A surface crowded with carboxylates is an awkward thing to grip. Each acidic side chain is comfortable in water, and a binder that covers it must offer a charge or hydrogen bond in return. This site on phosphoribosyl-ATP pyrophosphatase, a histidine biosynthesis enzyme from Pseudomonadota, combines acidic helices with tyrosines, lysines and an exposed loop. The binder is a nanobody, numbered sequentially along its chain rather than by an antibody scheme. All structures and outcomes here come from computation, with no affinity measured.

Target: MSKNQLTLEELFALIQDKIARKEKNSYSYELAKEGVEKISRKIGEEALEVIIATFINDKKSSKKTRSDLIGEVCDLFYHSLVLLASQKIELSEIFLEFEKRNKKKK

Starting nanobody: QVQLQESGGGLVQPGGSLRLSCAASGFTLRDYSMRWYRQAPGEEREFVAFIKRRRRRTNYADSVKGRFTISRDNGKNTLYLQMNSLKPEDTAVYFCVAQDLLGNNSWGQGTQVTVSS

Modelled complex:
């Protein structure tokens, strides 16, 4: 069935597949091959971009500033998923941690 | 249809300069983070330079920092790599790369840079 909307789980599976297959011309594979130090630097850089875009959008919101903020959040999510894939951590492990925390409520 | 075409490579003496161009068609270059990679014969592809989509934020490999400058001209929809103080170890085929949001790459065909006495 053709998909109308890409989910976070689907994006992660795509990233895992490209890395596992060593797909040539894939940024996901190339970044994973460059290693954890490079991936970690990208996460820090994208986190800073999110902060900057947030302040700009909060101060004077527009169609452009909203789009920029969304894009930076997407970039941060993407690189975090590459990190997880590079460390052989499944996305389900992340969701289990969230569920564990949610179950600790009264 | 997304296409990238590198140009500006050639033979240059050590200490010389070259400016590589990467013309983009089928998409707006500003909306994509862009990179230069290089590959010498028998070697793995090596990251050279990065420029963030819609921003002027850049990153460089340590081996080229201070000598190479990545930039883009949105009016010409073209990416550049200014290479100064060239060394024999800079000899390689240079590729420009556009990354979409899904981590797919669009690669150019490459342009040869040869630094030799």
């Amino acid at each position: 069935m053709s998909k109308n909307q890409l989910t976070l789980e689907e994006l992660f599976a795509l990233i895992q597949d490209k890395i596992a297959r060593k797909e040539k011309n894939s940024y996901s594979y190339e970044l994973a091959k460059e290693g954890v130090e490079k991936i970690s630097r990208k996460i820090g850089e994208e986190a800073l971009e999110v902060i900057i875009a947030t302040f700009i959008n909060d101060k004077k919101s527009s169609k452009k500033t909203r789009s920029d903020l969304i894009g930076e959040v997407c970039d941060l999510f993407y690189h975090s998923l590459v990190l997880l894939a590079s460390q052989k951590i499944e996305l389900s492990e992340i969701f289990l941690e969230f569920e564990k925390r949610n179950k600790k409520k009264k | 249809q997304v296409q990238l075409q590198e140009s500006g490579g050639g033979l240059v003496q050590p200490g010389g300069s070259l400016r590589l161009s990467c013309a983009a068609s089928g998409f707006t270059l500003r909306d994509y983070s862009m990179r230069w990679y290089r590959q010498a014969p028998g070697e793995e592809r090596e990251f050279v330079a990065f420029i963030k989509r819609r921003r002027r934020r850049t990153n460089y490999a340590d081996s080229v920092k201070g000598r190479f400058t990545i930039s883009r001209d949105n009016g010409k929809n073209t990416l550049y790599l200014q290479m100064n103080s060239l060394k024999p170890e800079d000899t390689a085929v240079y590729f420009c790369v556009a990354q979409d949001l899904l981590g797919n790459n669009s690669w150019g065909q490459g342009t040869q840079v040869t630094v030799s006495s």

At the outset, the nanobody's CDR2 presents Lys52 and several arginines to the target's Glu45, Glu46, Glu49, Asp68, Glu72 and Asp75, while CDR3 lies along target Lys18 and Asn25 through Tyr27. Each design is compared with the parent, the best sequence so far, and every change names a nanobody position.

F50P, in CDR2, is predicted to bind much more weakly. Phe50 only grazes target Lys42, yet with proline the complex has no reliable placement. The likely cause is structural, since proline removes a backbone NH and fits poorly in a strand.

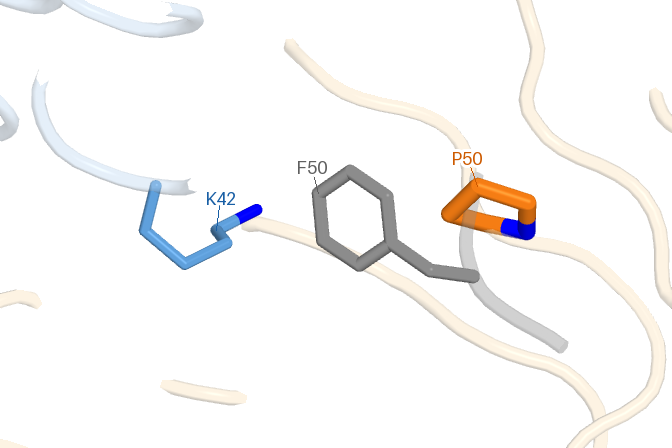
F50P beside target Lys42, with the old side chain gray, the new one orange and target residues blue. The close-ups each come from a single predicted structure, whose polar contacts are dashed; only those that persist from model to model count as bonds in the text.

N104P, in CDR3, scores above the parent. Asn104 gives up a hydrogen bond to target Lys18, and proline merely brushes target Asn25. Its neighbors gain, however: Leu101 settles against target Tyr27, while Leu102 meets target Leu14 and hydrogen bonds through its backbone to Lys18. Proline may favor a loop shape that presents these residues well. This design becomes the parent.

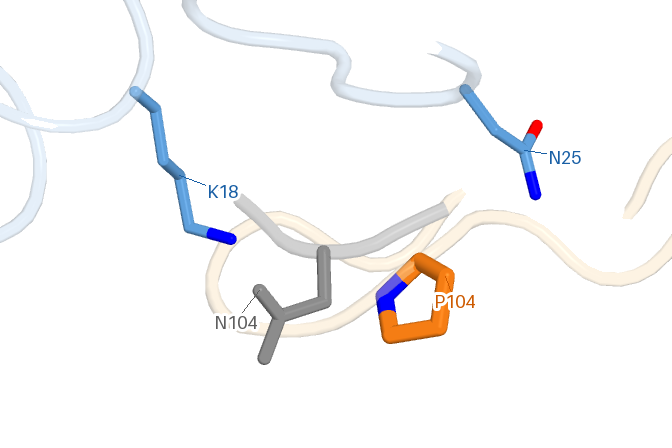
N104P with target Lys18 and Asn25.

R56D, in CDR2, is predicted to be neutral. Neither side chain holds a lasting contact with the target, which probably explains why a charge reversal is tolerated so near an acidic surface. The change is not kept.

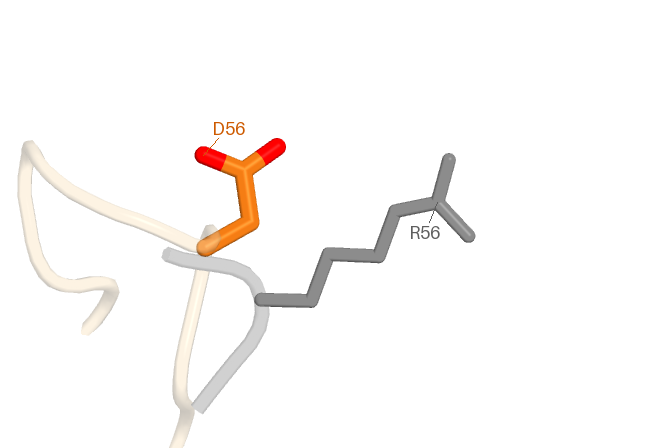
R56D, with no target residue near enough to draw.

For N105L, in CDR3, the predicted effect is negative. Leucine keeps the backbone pairing with target Asn25 and rests against Asn25, Ser26 and Tyr27, but another hydrogen bond to Asn25 disappears. Extra nonpolar contact seems a poor exchange along this polar loop, so Asn105 stays.

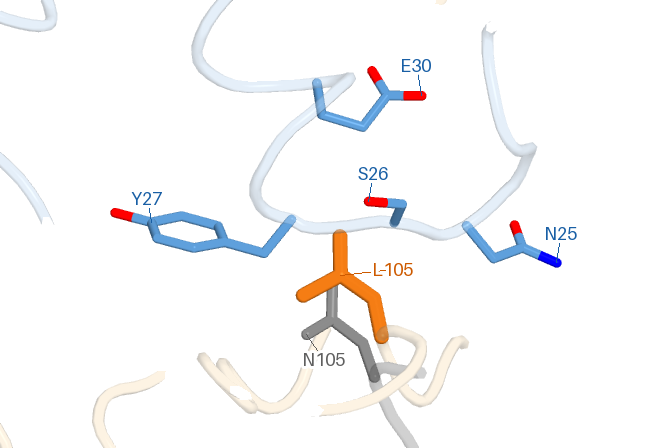
N105L with target Asn25, Ser26, Tyr27 and Glu30.

R35A/P104V scores level with the parent. Alanine removes a CDR1 charge that sits near target Lys38 and Lys42, and valine lies more closely against target Asn25, while Leu102 loses target Leu14. Gains and losses may cancel, though the changes cannot be separated. Neither is kept.

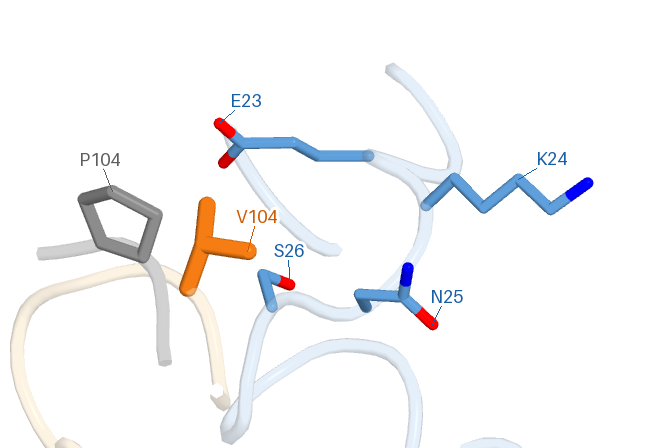
P104V with target Glu23, Lys24, Asn25 and Ser26.

R54G/P104N is predicted to be deleterious. Glycine removes a CDR2 salt bridge to target Asp68, along with a possible repulsion from target Lys64. Asn104 recovers its bond to target Lys18, but Leu101 leaves target Tyr27 and Tyr78. Either change could be responsible, and the parent stands.

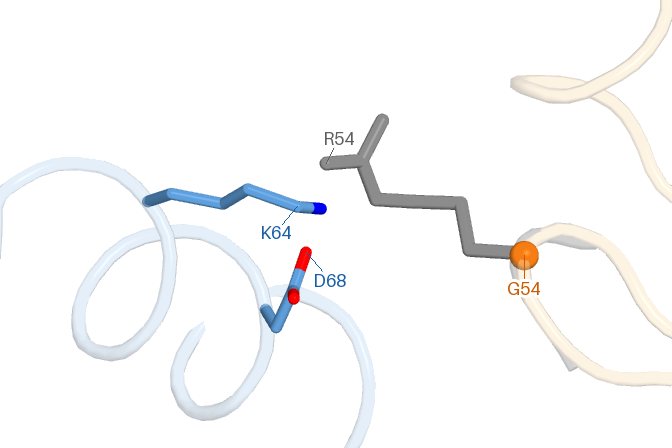
R54G with target Lys64 and Asp68.

R55V/G103W scores below the parent. In CDR2, Arg55 lies against target Glu49 and pairs with its charge, whereas valine hardly reaches it. In CDR3, tryptophan finds no stable partner to replace glycine's faint contact with target Lys18. The lost salt bridge is a plausible cause, but so is loop strain from replacing glycine.

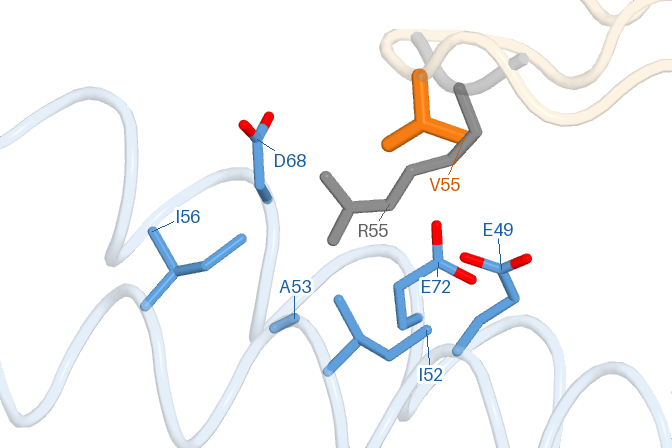
R55V with target Glu49, Ile52, Asp68, Glu72 and nearby residues.

L101K, in CDR3, is predicted to bind more weakly. Lysine keeps leucine's contacts with target Tyr27 and Tyr78 and adds a salt bridge to target Asp75, while the binder's Arg53 loses its hold on target Gly71. Lysine may be costly to desolvate between aromatic rings, or may compete with CDR2 for Asp75. Leucine remains.

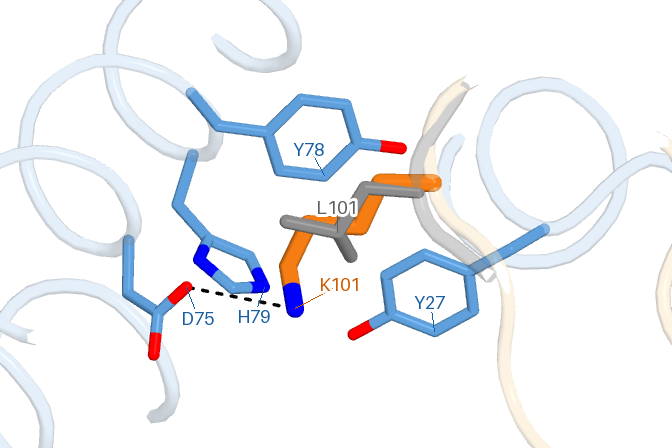
L101K with target Tyr27, Asp75, Tyr78 and His79.

The predicted effect of D100N, also in CDR3, is negative. Both residues just skim target Tyr27, so the contacts do not explain the result. The parent keeps Asp100.

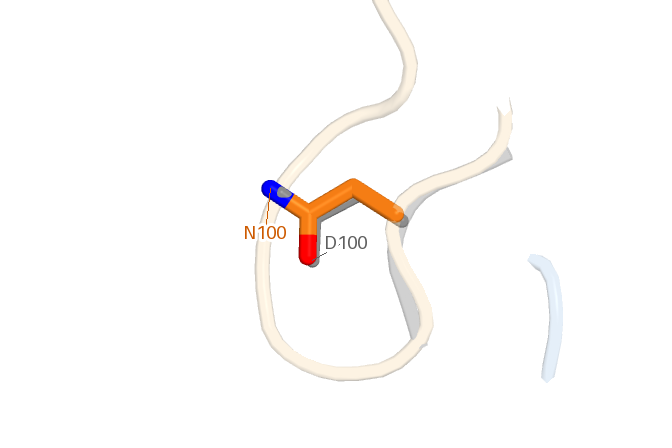
D100N, with no target residue within drawing range.

R53Y, in CDR2, scores below the parent. Tyrosine preserves arginine's contact and hydrogen bond with target Gly71, but cannot form its salt bridges to target Glu72 and Asp75. That suggests the charge matters here, and Arg53 is retained.

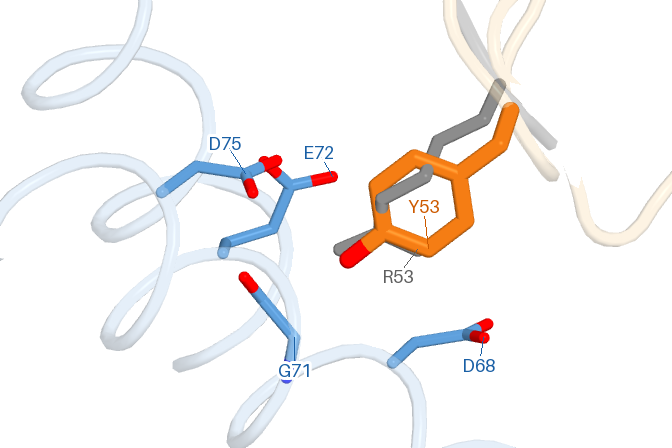
R53Y with target Asp68, Gly71, Glu72 and Asp75.

L101Y is predicted to make no real difference. The ring keeps target Tyr27 and Tyr78, reaches His79 and hydrogen bonds to Asp75. These additions may only repay the cost of taking polar groups out of water. The parent is unchanged.

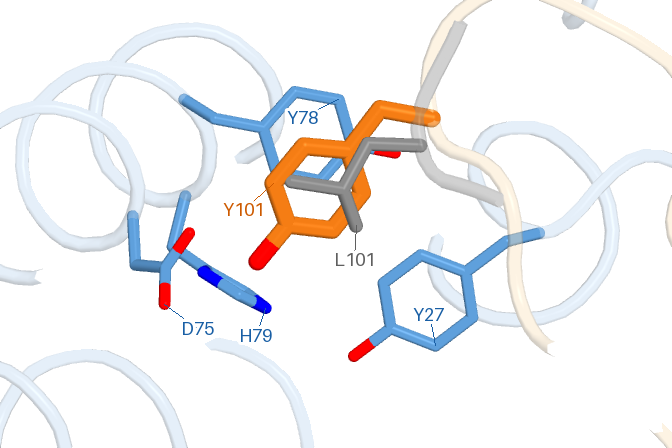
L101Y with target Tyr27, Asp75, Tyr78 and His79.

F50L/N59V, both in CDR2, is predicted to be strongly deleterious. Leucine, like phenylalanine, skirts target Lys42, and valine loses asparagine's marginal contacts with target Lys42 and Glu45. Such small differences do not account for so large a drop. Support for the CDR2 loop may suffer, and both changes are dropped.

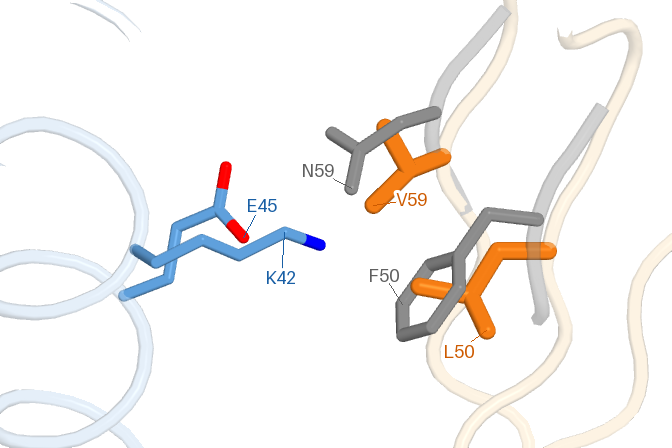
F50L/N59V with target Lys42 and Glu45.

With P104R, the design is predicted to bind more weakly. Arginine finds no consistent partner where proline brushes target Asn25. Leu101 again leaves the target's tyrosines, and Leu102 shifts from target Leu14 to Leu6 and Leu11. Position 104 appears to act through the shape of CDR3, and proline stays.

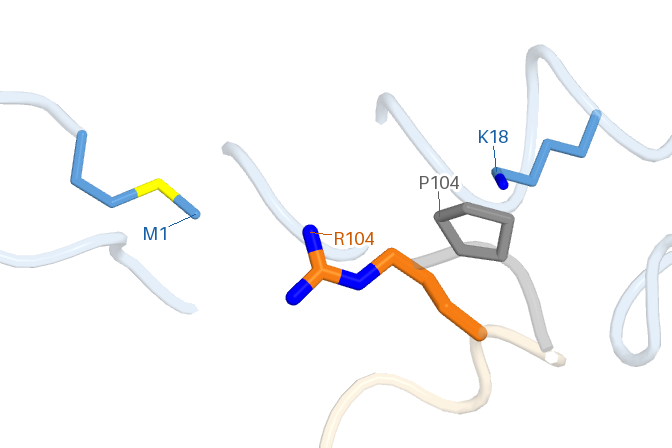
P104R with target Met1 and Lys18, the old binder laid onto the new pose.

L101H is predicted to be beneficial. Histidine sits against target Tyr27 and Tyr78 as leucine does, and Leu102 gains target Leu6. A compact, polar ring that can remain uncharged may suit an aromatic patch bordered by acid, though the contacts say little about why. This design is the new parent.

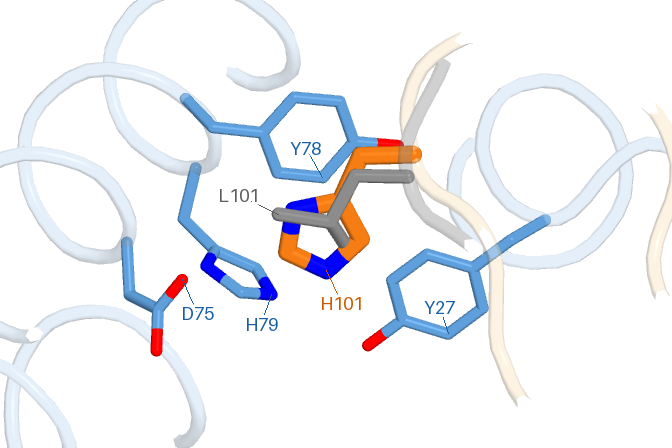
L101H with target Tyr27, Asp75, Tyr78 and His79.

K52R/H101T is predicted to bind more tightly. Arg52 keeps lysine's salt bridges to target Glu46, Glu72 and Asp75 and adds Glu49, plausibly because its broad guanidinium group can face several carboxylates. Threonine keeps both target tyrosines, and the binder's Arg30 gains a salt bridge to target Asp68. Neither change can be credited alone, and both are carried forward.

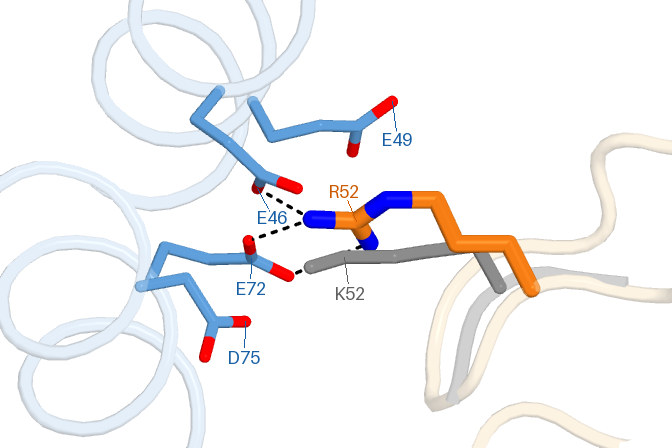
K52R with target Glu46, Glu49, Glu72 and Asp75.

R54V scores far below this parent. Arg54 now lies along target Asp68 and Gly71, hydrogen bonds to the Gly71 backbone and forms salt bridges with Glu72 and Asp75. Valine retains only contact with Asp68, and Arg30 loses its salt bridge too. Both reach and charge seem necessary, so arginine stays.

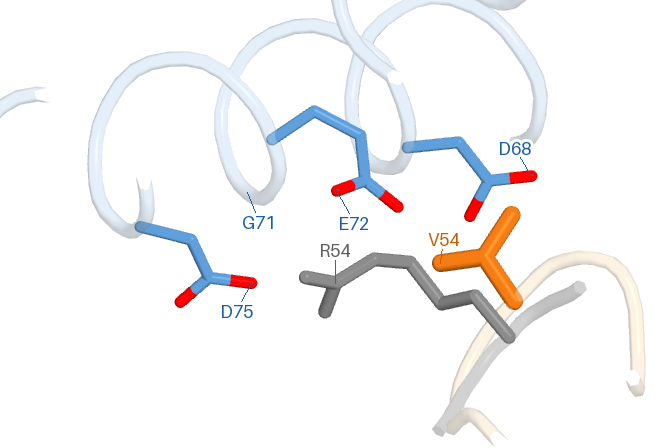
R54V with target Asp68, Gly71, Glu72 and Asp75.

For R53L/R54V, the predicted effect is strongly negative. Arg53's salt bridge to target Asp75 goes along with Arg54's network, and no dependable binding arrangement emerges. Since R54V is already very costly alone, the share due to R53L is uncertain. Neither is kept.

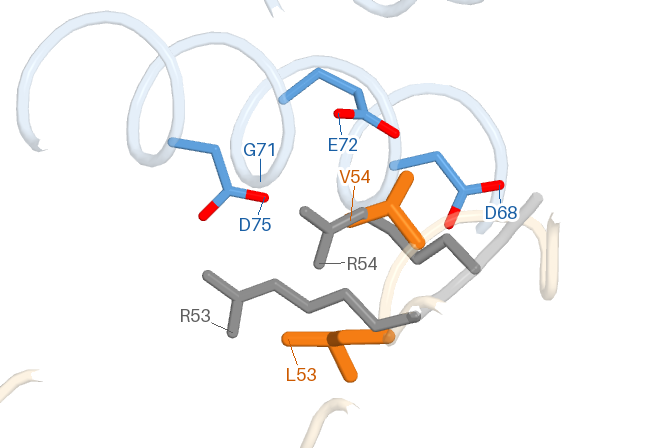
R53L/R54V with target Asp68, Gly71, Glu72 and Asp75.

R30M, in CDR1, is predicted to bind much more weakly. Arg30 pairs with target Asp68 despite the nearby target Lys64, whereas methionine makes no lasting contact. Arg54 also loses target Glu72 and Asp75, suggesting that Arg30 helps hold its neighbor in position. Arg30 remains.

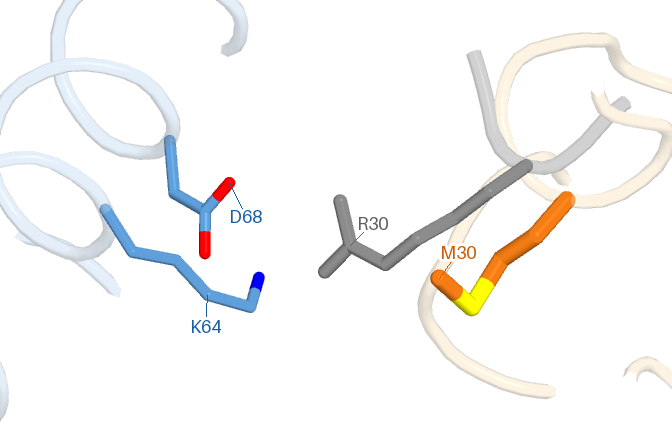
R30M with target Lys64 and Asp68.

R52K/T101G scores far below the parent. Lysine gives up target Glu49, glycine only grazes the target tyrosines that threonine rests on, and Arg30 loses target Asp68. Earlier parents carry Lys52, which casts suspicion on the missing side chain at 101, but neither change is isolated.

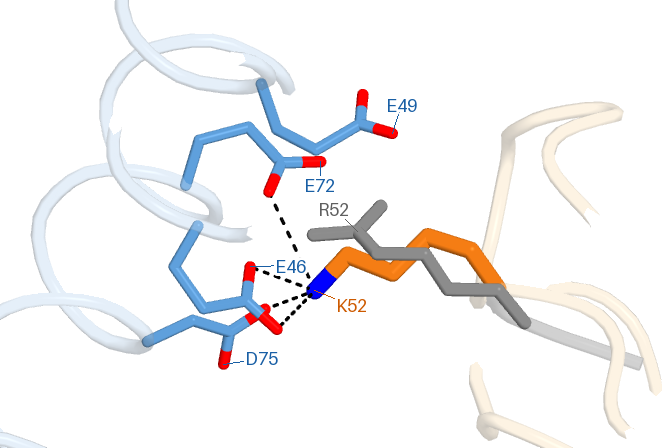
R52K with target Glu46, Glu49, Glu72 and Asp75.

The best design is therefore the parent produced by K52R/H101T. It differs from the start by K52R/L101T/N104P, has a confidently modelled interface and is predicted to bind much more tightly than the starting nanobody.

Final nanobody: QVQLQESGGGLVQPGGSLRLSCAASGFTLRDYSMRWYRQAPGEEREFVAFIRRRRRRTNYADSVKGRFTISRDNGKNTLYLQMNSLKPEDTAVYFCVAQDTLGPNSWGQGTQVTVSS

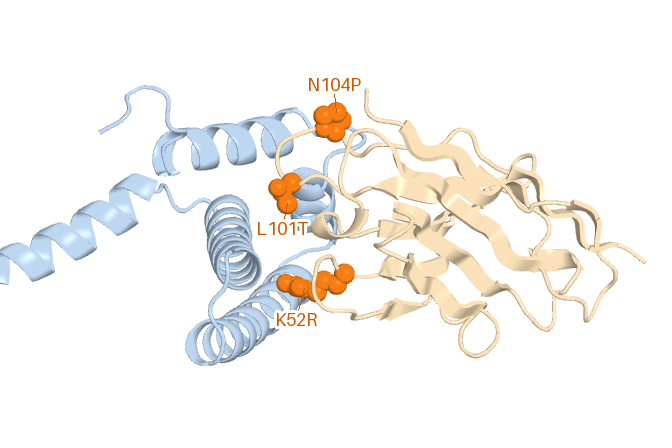
The final complex, with the target pale blue, the nanobody pale orange and side chains that differ from the start as orange spheres.

Against this target, the predictions favor long, positively charged side chains that reach the acidic helices. Arg52 spans target Glu46, Glu49, Glu72 and Asp75, Arg53 and Arg54 converge on Asp75, Arg55 meets Glu49, and Arg30 holds Asp68. Uncharged replacements fare poorly, most clearly at 30, 53 and 54, while position 56, which makes no steady contact, tolerates an acid.

In CDR3, the predictions favor a modest polar side chain at 101, histidine or threonine alongside Arg52, against target Tyr27 and Tyr78. The best design supports it with Leu102 on target Leu11, Pro104 apparently shaping the loop and Asn105 bonded to target Asn25. The predictions argue against lysine and probably glycine at 101, asparagine or arginine at 104, leucine at 105 and asparagine at 100. They also favor leaving Phe50 and Asn59 in place, however little these residues touch the target.